Mutating a nanobody against a PadR family regulator

The target is a PadR family transcriptional regulator from a candidate division WOR-3 bacterium, possibly just one domain of it. The site is mostly helical, with a few loop residues, and mixes hydrophobic and charged side chains.

Target sequence: MRDLENSYICFYNICAMRRRCGRFYHEMEGMGLKPGFILEGLILKLLAQEPMHGYEIFTRIEEYFSEIPSFRGLVMRGVGYRILRMMEEFGLIASEWDVSVGPARRVYKITEDGLKTLEAFINSLNTLKMTLEKILSFLNQEV

Starting nanobody: DVQLQASGGGSVQAGGSLRLSCVASQNVSSFLMMGWYRQVPGSQRERVALITGFIPIYAGSVEGRFTISRDNAKNSIYLQMNNLKPEDSAVYYCRAFDGDFYWGQGTQVTVSS

Structure prediction before any mutation:
């Protein structure tokens, strides 16, 4: 239990106690953009396309980022499932049991609030991108 | 051991304003999500406003009237409630998530017609 709490603290706050956070994690945190916030947006995007099981969600995220070594460890499955629980308790997603084939598994789906959050997430990242481009333009101008 | 302390409730006339505060025992920037819930006796707690990263999310019934914000210097989140209506009367609770969930104690808001 203490180790899980430390993992969550490292994942969301500071990675000082774990030392296994990827370079992307450190780079994003240095820019003030928490990896947990990124994972939340990626989960919402997948579920906006179709309902799916938690395993499928994390497998697809891991595969999409597989060619970027600095993203290694972005999805820690235990932390990922706690983020899904948080998203459900805050009403961004909903779930129900699928007992139709094989072992019972949760199927997650996006809610209307989840769709609004996804839109706001994308808009926030676009604003950050434009802001960084503006800052770089200023820094690169002739003096 | 995270503690959340909510305050700022009270009685106001319809159309009035109140500002709720929630002070955390750890840095509020460390939470992935924070927010406000409210509860009328005999009902379940309902979401009022959430903030995840920089993104506020509001219940439809309060959108345009309530504003959630974060103040890292005071280690707090706020709920500014404007144009209050009698149906906004409830006990308001702050909630946070940092890998575990936390609740603050409630603060009563009463809006008279």
């Amino acid at each position: 239990m203490r180790d899980l709490e430390n993992s969550y603290i490292c994942f969301y706050n500071i990675c000082a106690m774990r030392r296994r956070c990827g370079r992307f994690y450190h780079e994003m945190e240095g820019m003030g953009l928490k990896p947990g916030f990124i994972l939340e947006g990626l989960i919402l995007k997948l579920l906006a396309q179709e309902p799916m099981h938690g395993y499928e969600i994390f497998t697809r995220i891991e595969e999409y980022f597989s060619e970027i070594p600095s993203f290694r460890g972005l999805v820690m499955r235990g932390v990922g499932y706690r983020i899904l629980r948080m998203m459900e308790e805050f009403g961004l997603i909903a779930s129900e049991w699928d007992v139709s084939v094989g072992p019972a598994r949760r199927v997650y789906k996006i809610t209307e609030d989840g769709l609004k959050t996804l839109e706001a997430f994308i808009n926030s990242l676009n604003t950050l991108k434009m802001t960084l481009e503006k800052i770089l333009s200023f820094l690169n101008q002739e003096v | 051991d995270v503690q959340l302390q909510a305050s700022g409730g009270g009685s106001v006339q319809a159309g009035g304003s109140l500002r709720l505060s929630c002070v955390a025992s750890q840095n509020v920037s460390s939470f992935l999500m924070m927010g406000w819930y409210r509860q009328v006796p005999g009902s379940q707690r309902e979401r009022v406003a959430l903030i995840t990263g920089f993104i506020p999310i509001y219940a439809g019934s309060v959108e345009g009237r309530f504003t959630i914000s974060r103040d890292n210097a005071k280690n707090s989140i706020y709920l500014q409630m404007n144009n209050l209506k009698p149906e906004d009367s409830a006990v308001y609770y702050c909630r946070a998530f940092d890998g575990d969930f936390y609740w603050g104690q409630g603060t009563q808001v009463t809006v008279s017609s």

Numbering runs sequentially along each chain, without an antibody scheme. The structures are modeled, and all binding effects are estimates untested by experiment. Each step mutates the baseline, meaning the best nanobody so far.

Step 1. With isoleucine in place of Ser29 and methionine in place of Phe97, predicted affinity decreases. In the baseline, Ser29 in CDR1 makes a backbone hydrogen bond to target Lys34, and Phe97 in CDR3 rests against target Arg82 and Met86. The mutant cannot be placed reliably, and neither mutation can be blamed individually.

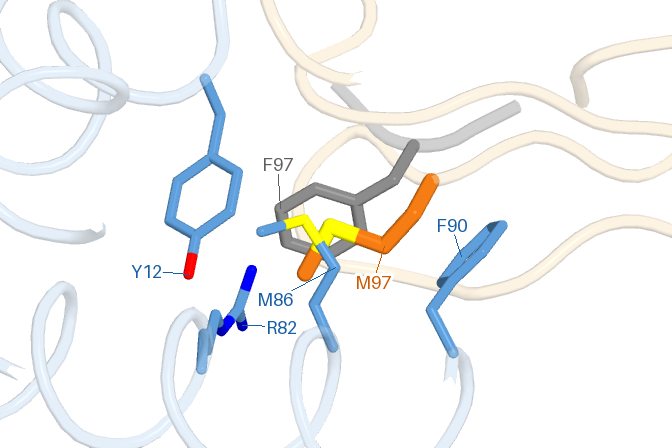
Methionine (orange) in place of Phe97 (gray), with target Tyr12, Arg82, Met86 and Phe90 in blue. Throughout, dashed lines are the polar contacts of just the one model drawn; some don't hold up in repeat predictions, and the text doesn't count them.

Step 2. A design with phenylalanine in place of Leu32 and tryptophan in place of Thr52 is predicted to bind more weakly. Leu32 in CDR1 sits among target Tyr12, Gly36, Phe37 and Met86, while Thr52 in CDR2 hydrogen-bonds to target Glu40. Either ring might crowd the interface, but the new pose is uncertain.

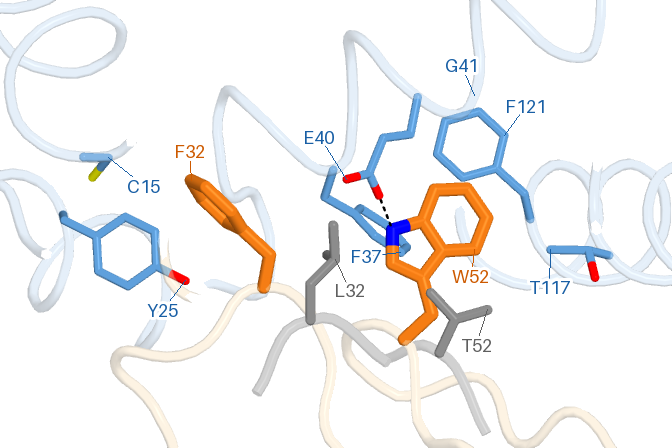
Tryptophan in place of Thr52 and phenylalanine in place of Leu32, with target Phe37 and Glu40.

Step 3. Asparagine in place of Ser30 increases predicted affinity and is kept. This CDR1 serine only grazes target Asn13, and the asparagine has no consistent partner. Nearby, the binder's Leu32 gains contact with target Ile83, so any benefit may be indirect.

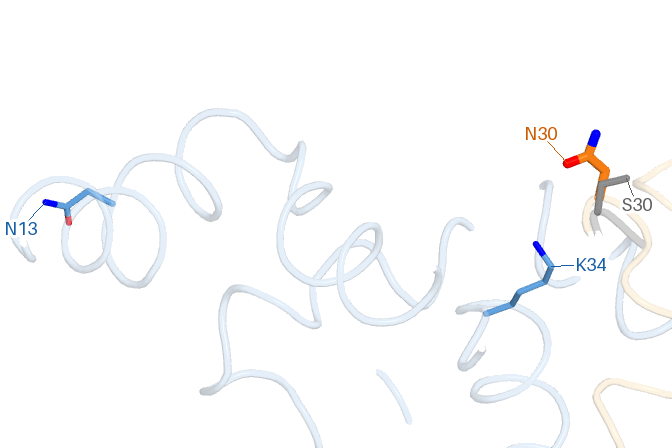
Asparagine in place of Ser30, with target Asn13 and Lys34.

Step 4. With asparagine in place of Arg95, predicted affinity decreases sharply. This CDR3 arginine forms a salt bridge with target Glu89. The mutant has no dependable pose, but a short, neutral amide cannot replace that charge pair, which probably explains the loss.

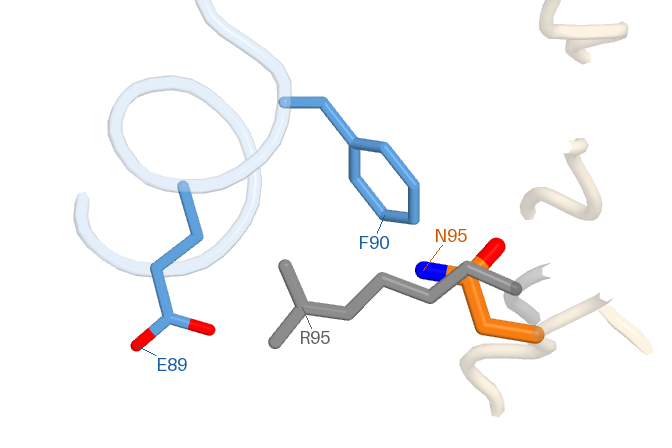
Asparagine in place of Arg95, with target Glu89 and Phe90.

Step 5. Asparagine in place of both Phe54 and Asp100 gives a new baseline, predicted to bind more tightly. Position 54 in CDR2 gives up a faint contact with target Gly32, and position 100 in CDR3 trades its salt bridge to target Arg82 for a hydrogen bond. The binder's Ile55 and Arg95 gain contacts with target Thr117 and Phe90, respectively. The two mutations' contributions cannot be separated.

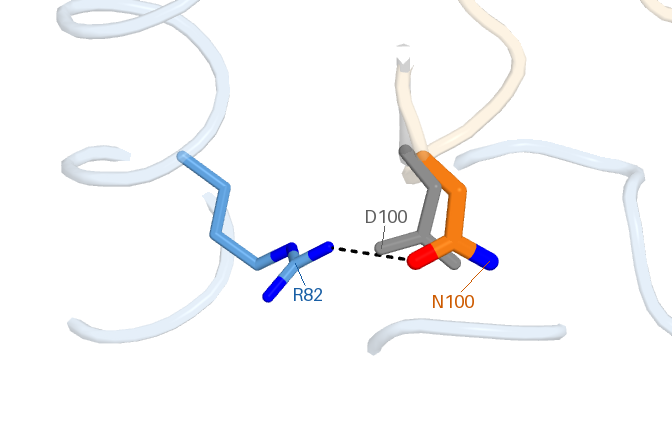
Asparagine in place of Asp100, with target Arg82 and the old binder superposed on the new pose.

Step 6. Lysine in place of Ile57 greatly decreases predicted affinity. This CDR2 isoleucine lies against target Asp113 and Thr117. Although lysine might seem a natural partner for the aspartate, no convincing pose emerges, suggesting that compact, branched packing matters more here.

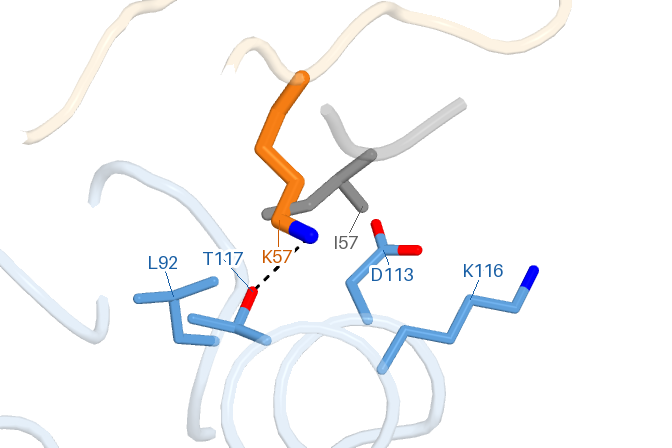
Lysine in place of Ile57, with target Asp113, Lys116 and Thr117.

Step 7. With isoleucine in place of Thr52, the nanobody is predicted to bind much more weakly. Isoleucine keeps threonine's branching but lacks a hydroxyl to offer target Glu40. Losing that hydrogen bond is a likely cause, though the mutant's placement is unresolved.

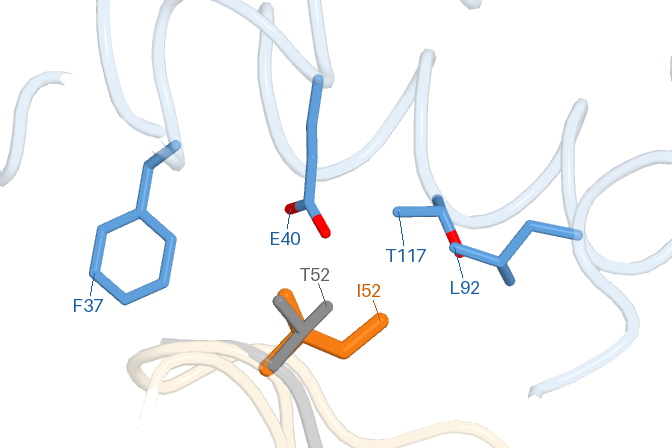
Isoleucine in place of Thr52, with target Phe37 and Glu40.

Step 8. Predicted affinity decreases with tyrosine in place of Leu50 and serine in place of Gly53, both in CDR2. Tyrosine keeps leucine's contact with target Phe90, hydrogen-bonds to its backbone and reaches target Leu92. Serine firms up a marginal contact with target Phe37. However, the binder's framework Arg47 loses its salt bridge to target Asp113, and its Ile55 leaves target Phe121, losses that may outweigh the gains.

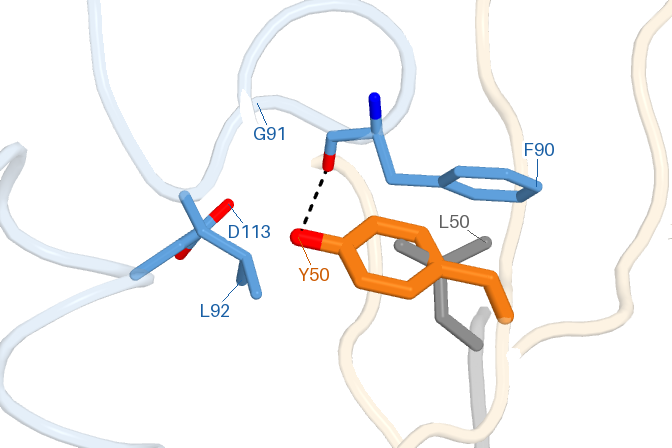
Tyrosine in place of Leu50, with target Phe90, Leu92 and Asp113.

Step 9. Proline in place of Leu50, together with lysine in place of Gly53, decreases predicted affinity. Proline still meets target Phe90, and lysine leans on target Phe37. The same links to target Asp113 and Phe121 disappear, hinting that changes at 50 or 53 disturb neighboring contacts.

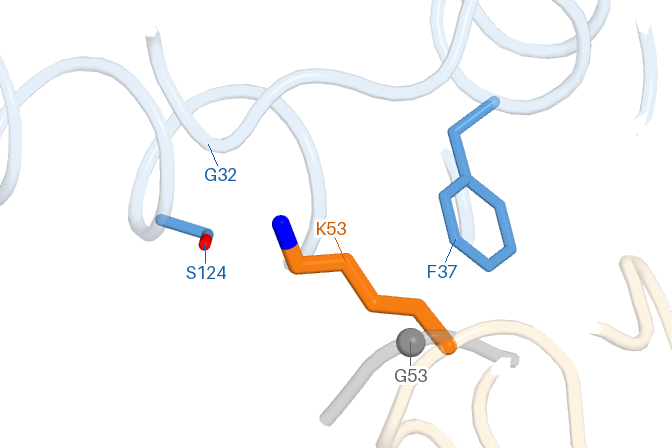
Lysine in place of Gly53, with target Gly32, Phe37 and Ser124.

Step 10. The variant with methionine in place of Ile55 is predicted to bind more weakly. This CDR2 isoleucine nestles among target Phe37, Thr117, Ala120 and Phe121, whereas methionine contacts only target Lys116 and Ala120. Both side chains are hydrophobic, so shape and the lost aromatic contacts probably make the difference.

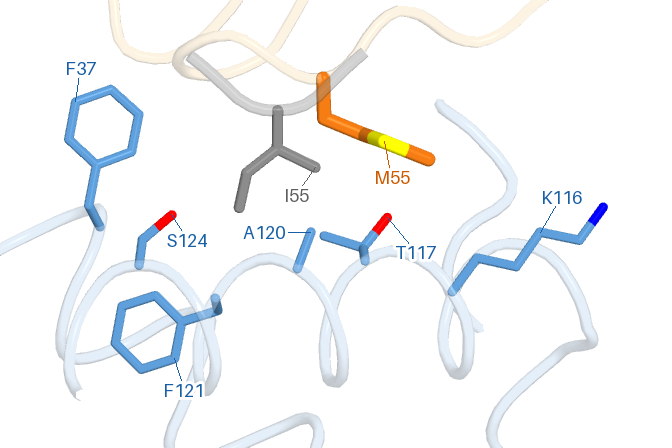
Methionine in place of Ile55, with target Phe37, Lys116, Ala120 and Phe121.

Step 11. Tyrosine in place of Met33 brings a large decrease in predicted affinity. This CDR1 methionine fits against target Met86, Phe90 and Leu92. A rigid, polar-tipped ring may not suit that hydrophobic patch, although there is no trustworthy pose to confirm it.

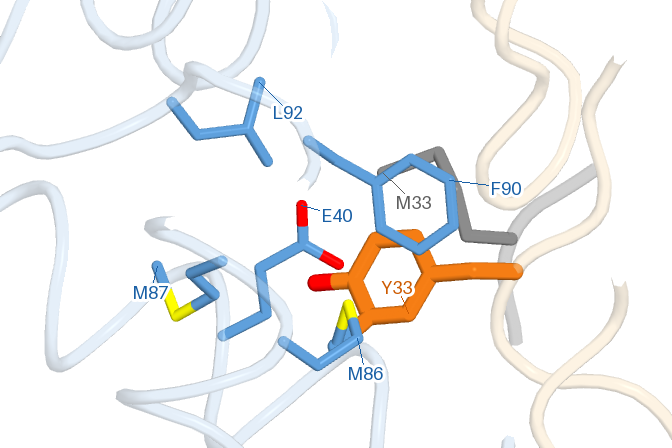
Tyrosine in place of Met33, with target Met86, Phe90 and Leu92.

Step 12. With asparagine in place of Tyr58 and histidine in place of Tyr102, predicted affinity increases, and both are carried forward. Position 58 in CDR2 only brushes target Asp113 before and after, and position 102 in CDR3 has no lasting contact. The binder's Leu50 picks up target Leu92 and its Ile57 picks up target Lys116, while its Asn100 loses the hydrogen bond to target Arg82. These shifts do not clearly explain the gain.

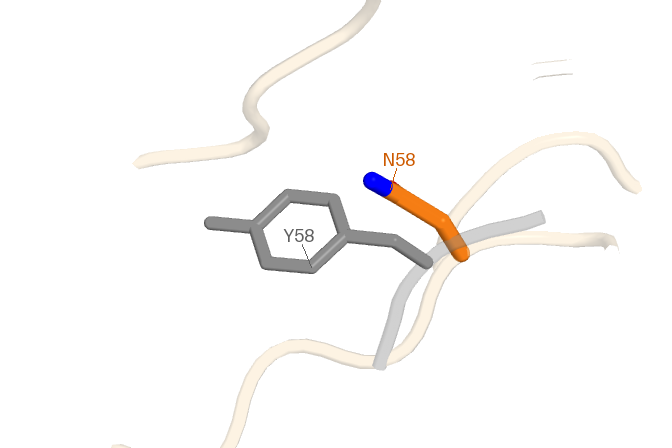
Asparagine in place of Tyr58, with no target residue close enough to draw.

Step 13. Given lysine in place of Pro56, the nanobody is predicted to bind more tightly and becomes the baseline. Neither residue engages the target steadily, but the binder's Asn54 now hydrogen-bonds to target Ser124. Removing proline's backbone constraint may let CDR2 settle differently.

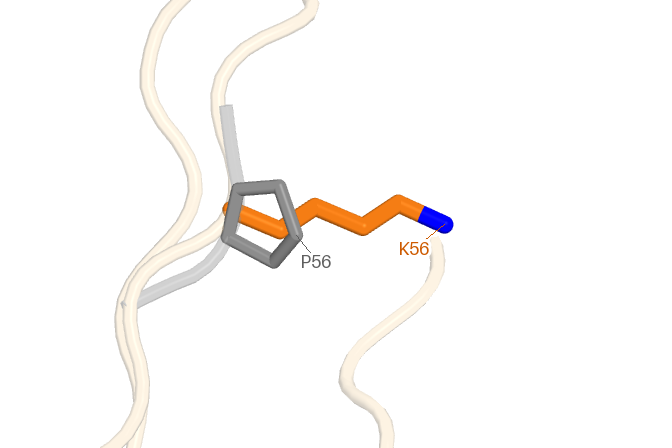
Lysine in place of Pro56, with no target residue near enough to show.

Step 14. Predicted affinity decreases steeply with tyrosine in place of Thr52. Tyrosine contacts target Phe37, Glu40 and Thr117 and hydrogen-bonds to the backbone of that phenylalanine. Yet the hydrogen bonds to target Glu40 and Ser124 are gone, which again suggests that position 52 needs a small partner for the glutamate.

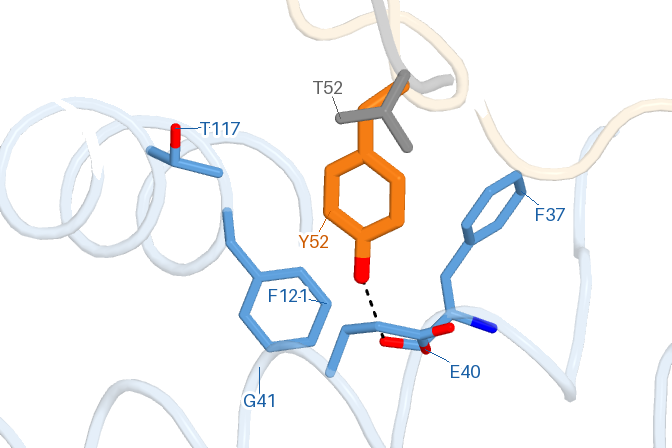
Tyrosine in place of Thr52, with target Phe37, Glu40 and Thr117.

Step 15. A design with isoleucine in place of Phe31 and aspartate in place of Met33 is predicted to bind far more weakly. Position 31 in CDR1 loses only a glancing contact with target Lys34. Aspartate still touches target Met86 and Phe90 and hydrogen-bonds to target Tyr12, but puts negative charge beside target Glu40. The binder's Leu32, Arg95 and Phe101 also lose some packing. Repulsion is plausible, though the aspartate is not tested alone.

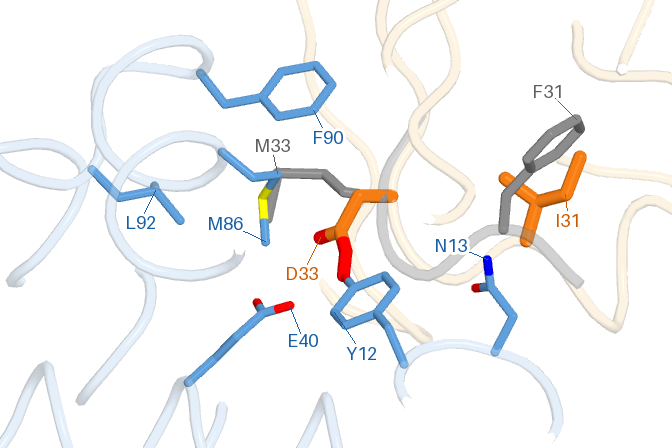
Aspartate in place of Met33 and isoleucine in place of Phe31, with target Tyr12, Glu40 and Met86.

Step 16. Tryptophan in place of Phe101 decreases predicted affinity. This CDR3 phenylalanine lies across target Arg85, Met86, Glu89 and Phe90. Tryptophan misses the arginine, and the binder's Asn54 loses its bond to target Ser124, so the larger ring may shift the fit.

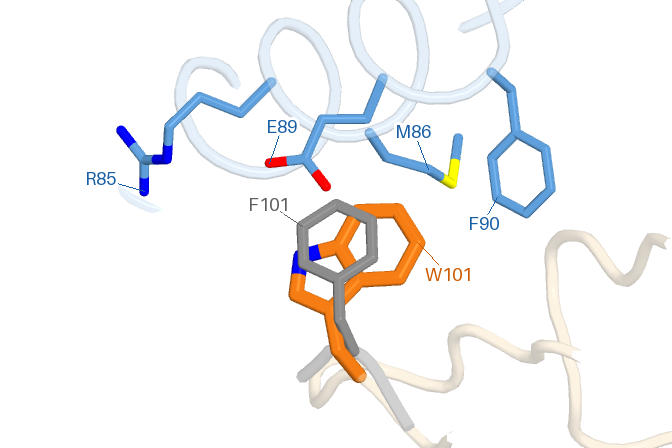
Tryptophan in place of Phe101, with target Arg85, Met86, Glu89 and Phe90.

Step 17. Glycine in place of Asn100 leaves predicted affinity essentially unchanged, and the baseline stands. By now the asparagine only skims target Arg82, so glycine, with no stable contact, seems to give up little.

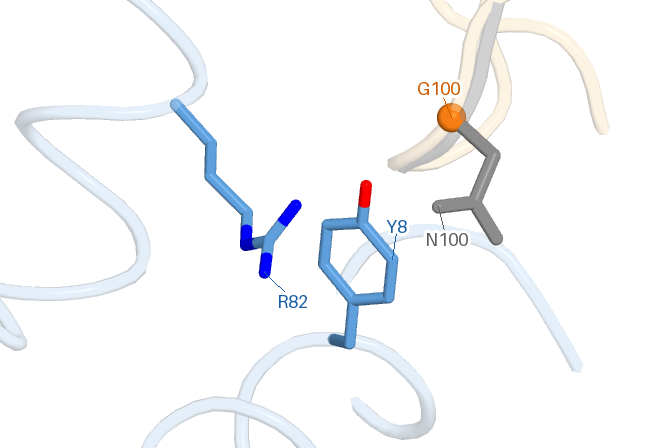
Glycine in place of Asn100, with target Tyr8 and Arg82.

Step 18. With serine in place of Asn30, predicted affinity is about the same, and asparagine stays. Asparagine lightly touches target Asn13 and Ile14, and serine is similarly loose against target Tyr12, Asn13 and Lys34. This reverses step 3, so that earlier gain may depend on the surrounding sequence.

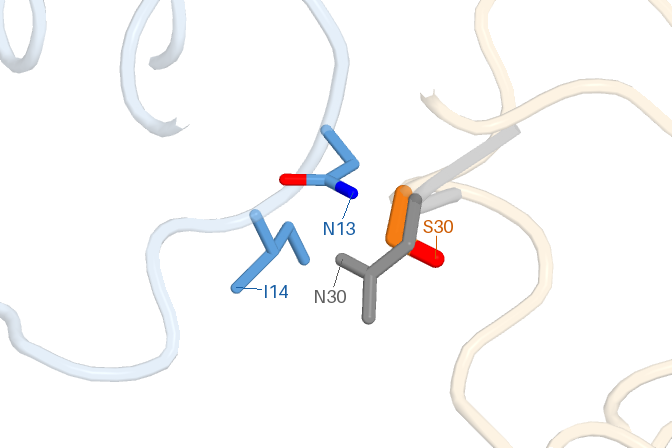
Serine in place of Asn30, with target Asn13 and Ile14.

The best design is the baseline from step 13, carrying Asn30, Asn54, Lys56, Asn58, Asn100 and His102. Its interface is modeled with confidence, and it is predicted to bind far more tightly than the starting nanobody.

Final nanobody: DVQLQASGGGSVQAGGSLRLSCVASQNVSNFLMMGWYRQVPGSQRERVALITGNIKINAGSVEGRFTISRDNAKNSIYLQMNNLKPEDSAVYYCRAFDGNFHWGQGTQVTVSS

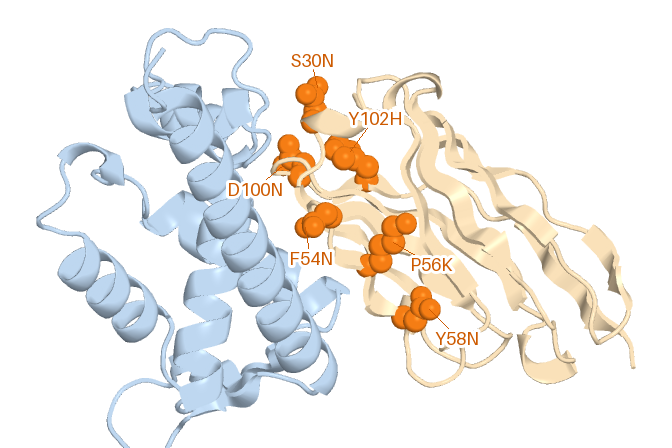
The final complex, with the target pale blue, the binder pale orange and the mutated side chains as orange spheres.

The predictions favor a binder with closely fitted hydrophobic side chains. Its Leu32, Met33, Leu50, Phe97 and Phe101 cover the patch around target Met86 and Phe90. Its branched Ile55 meets target Phe37 and Phe121, and its Ile57 lies along target Asp113 and Lys116. The favored polar partners are a small hydroxyl side chain at 52 for target Glu40, and arginines at 95 and 47 for target Glu89 and Asp113. The binder's Ser29, Tyr37 and Asn54 add hydrogen bonds, none tested in isolation.

The predictions disfavor larger rings in this core, charge at 33 or 57, and new contacts that cost an existing salt bridge or the bond to target Glu40. They favor preserving the core and varying peripheral loop positions, where the predicted gains arise.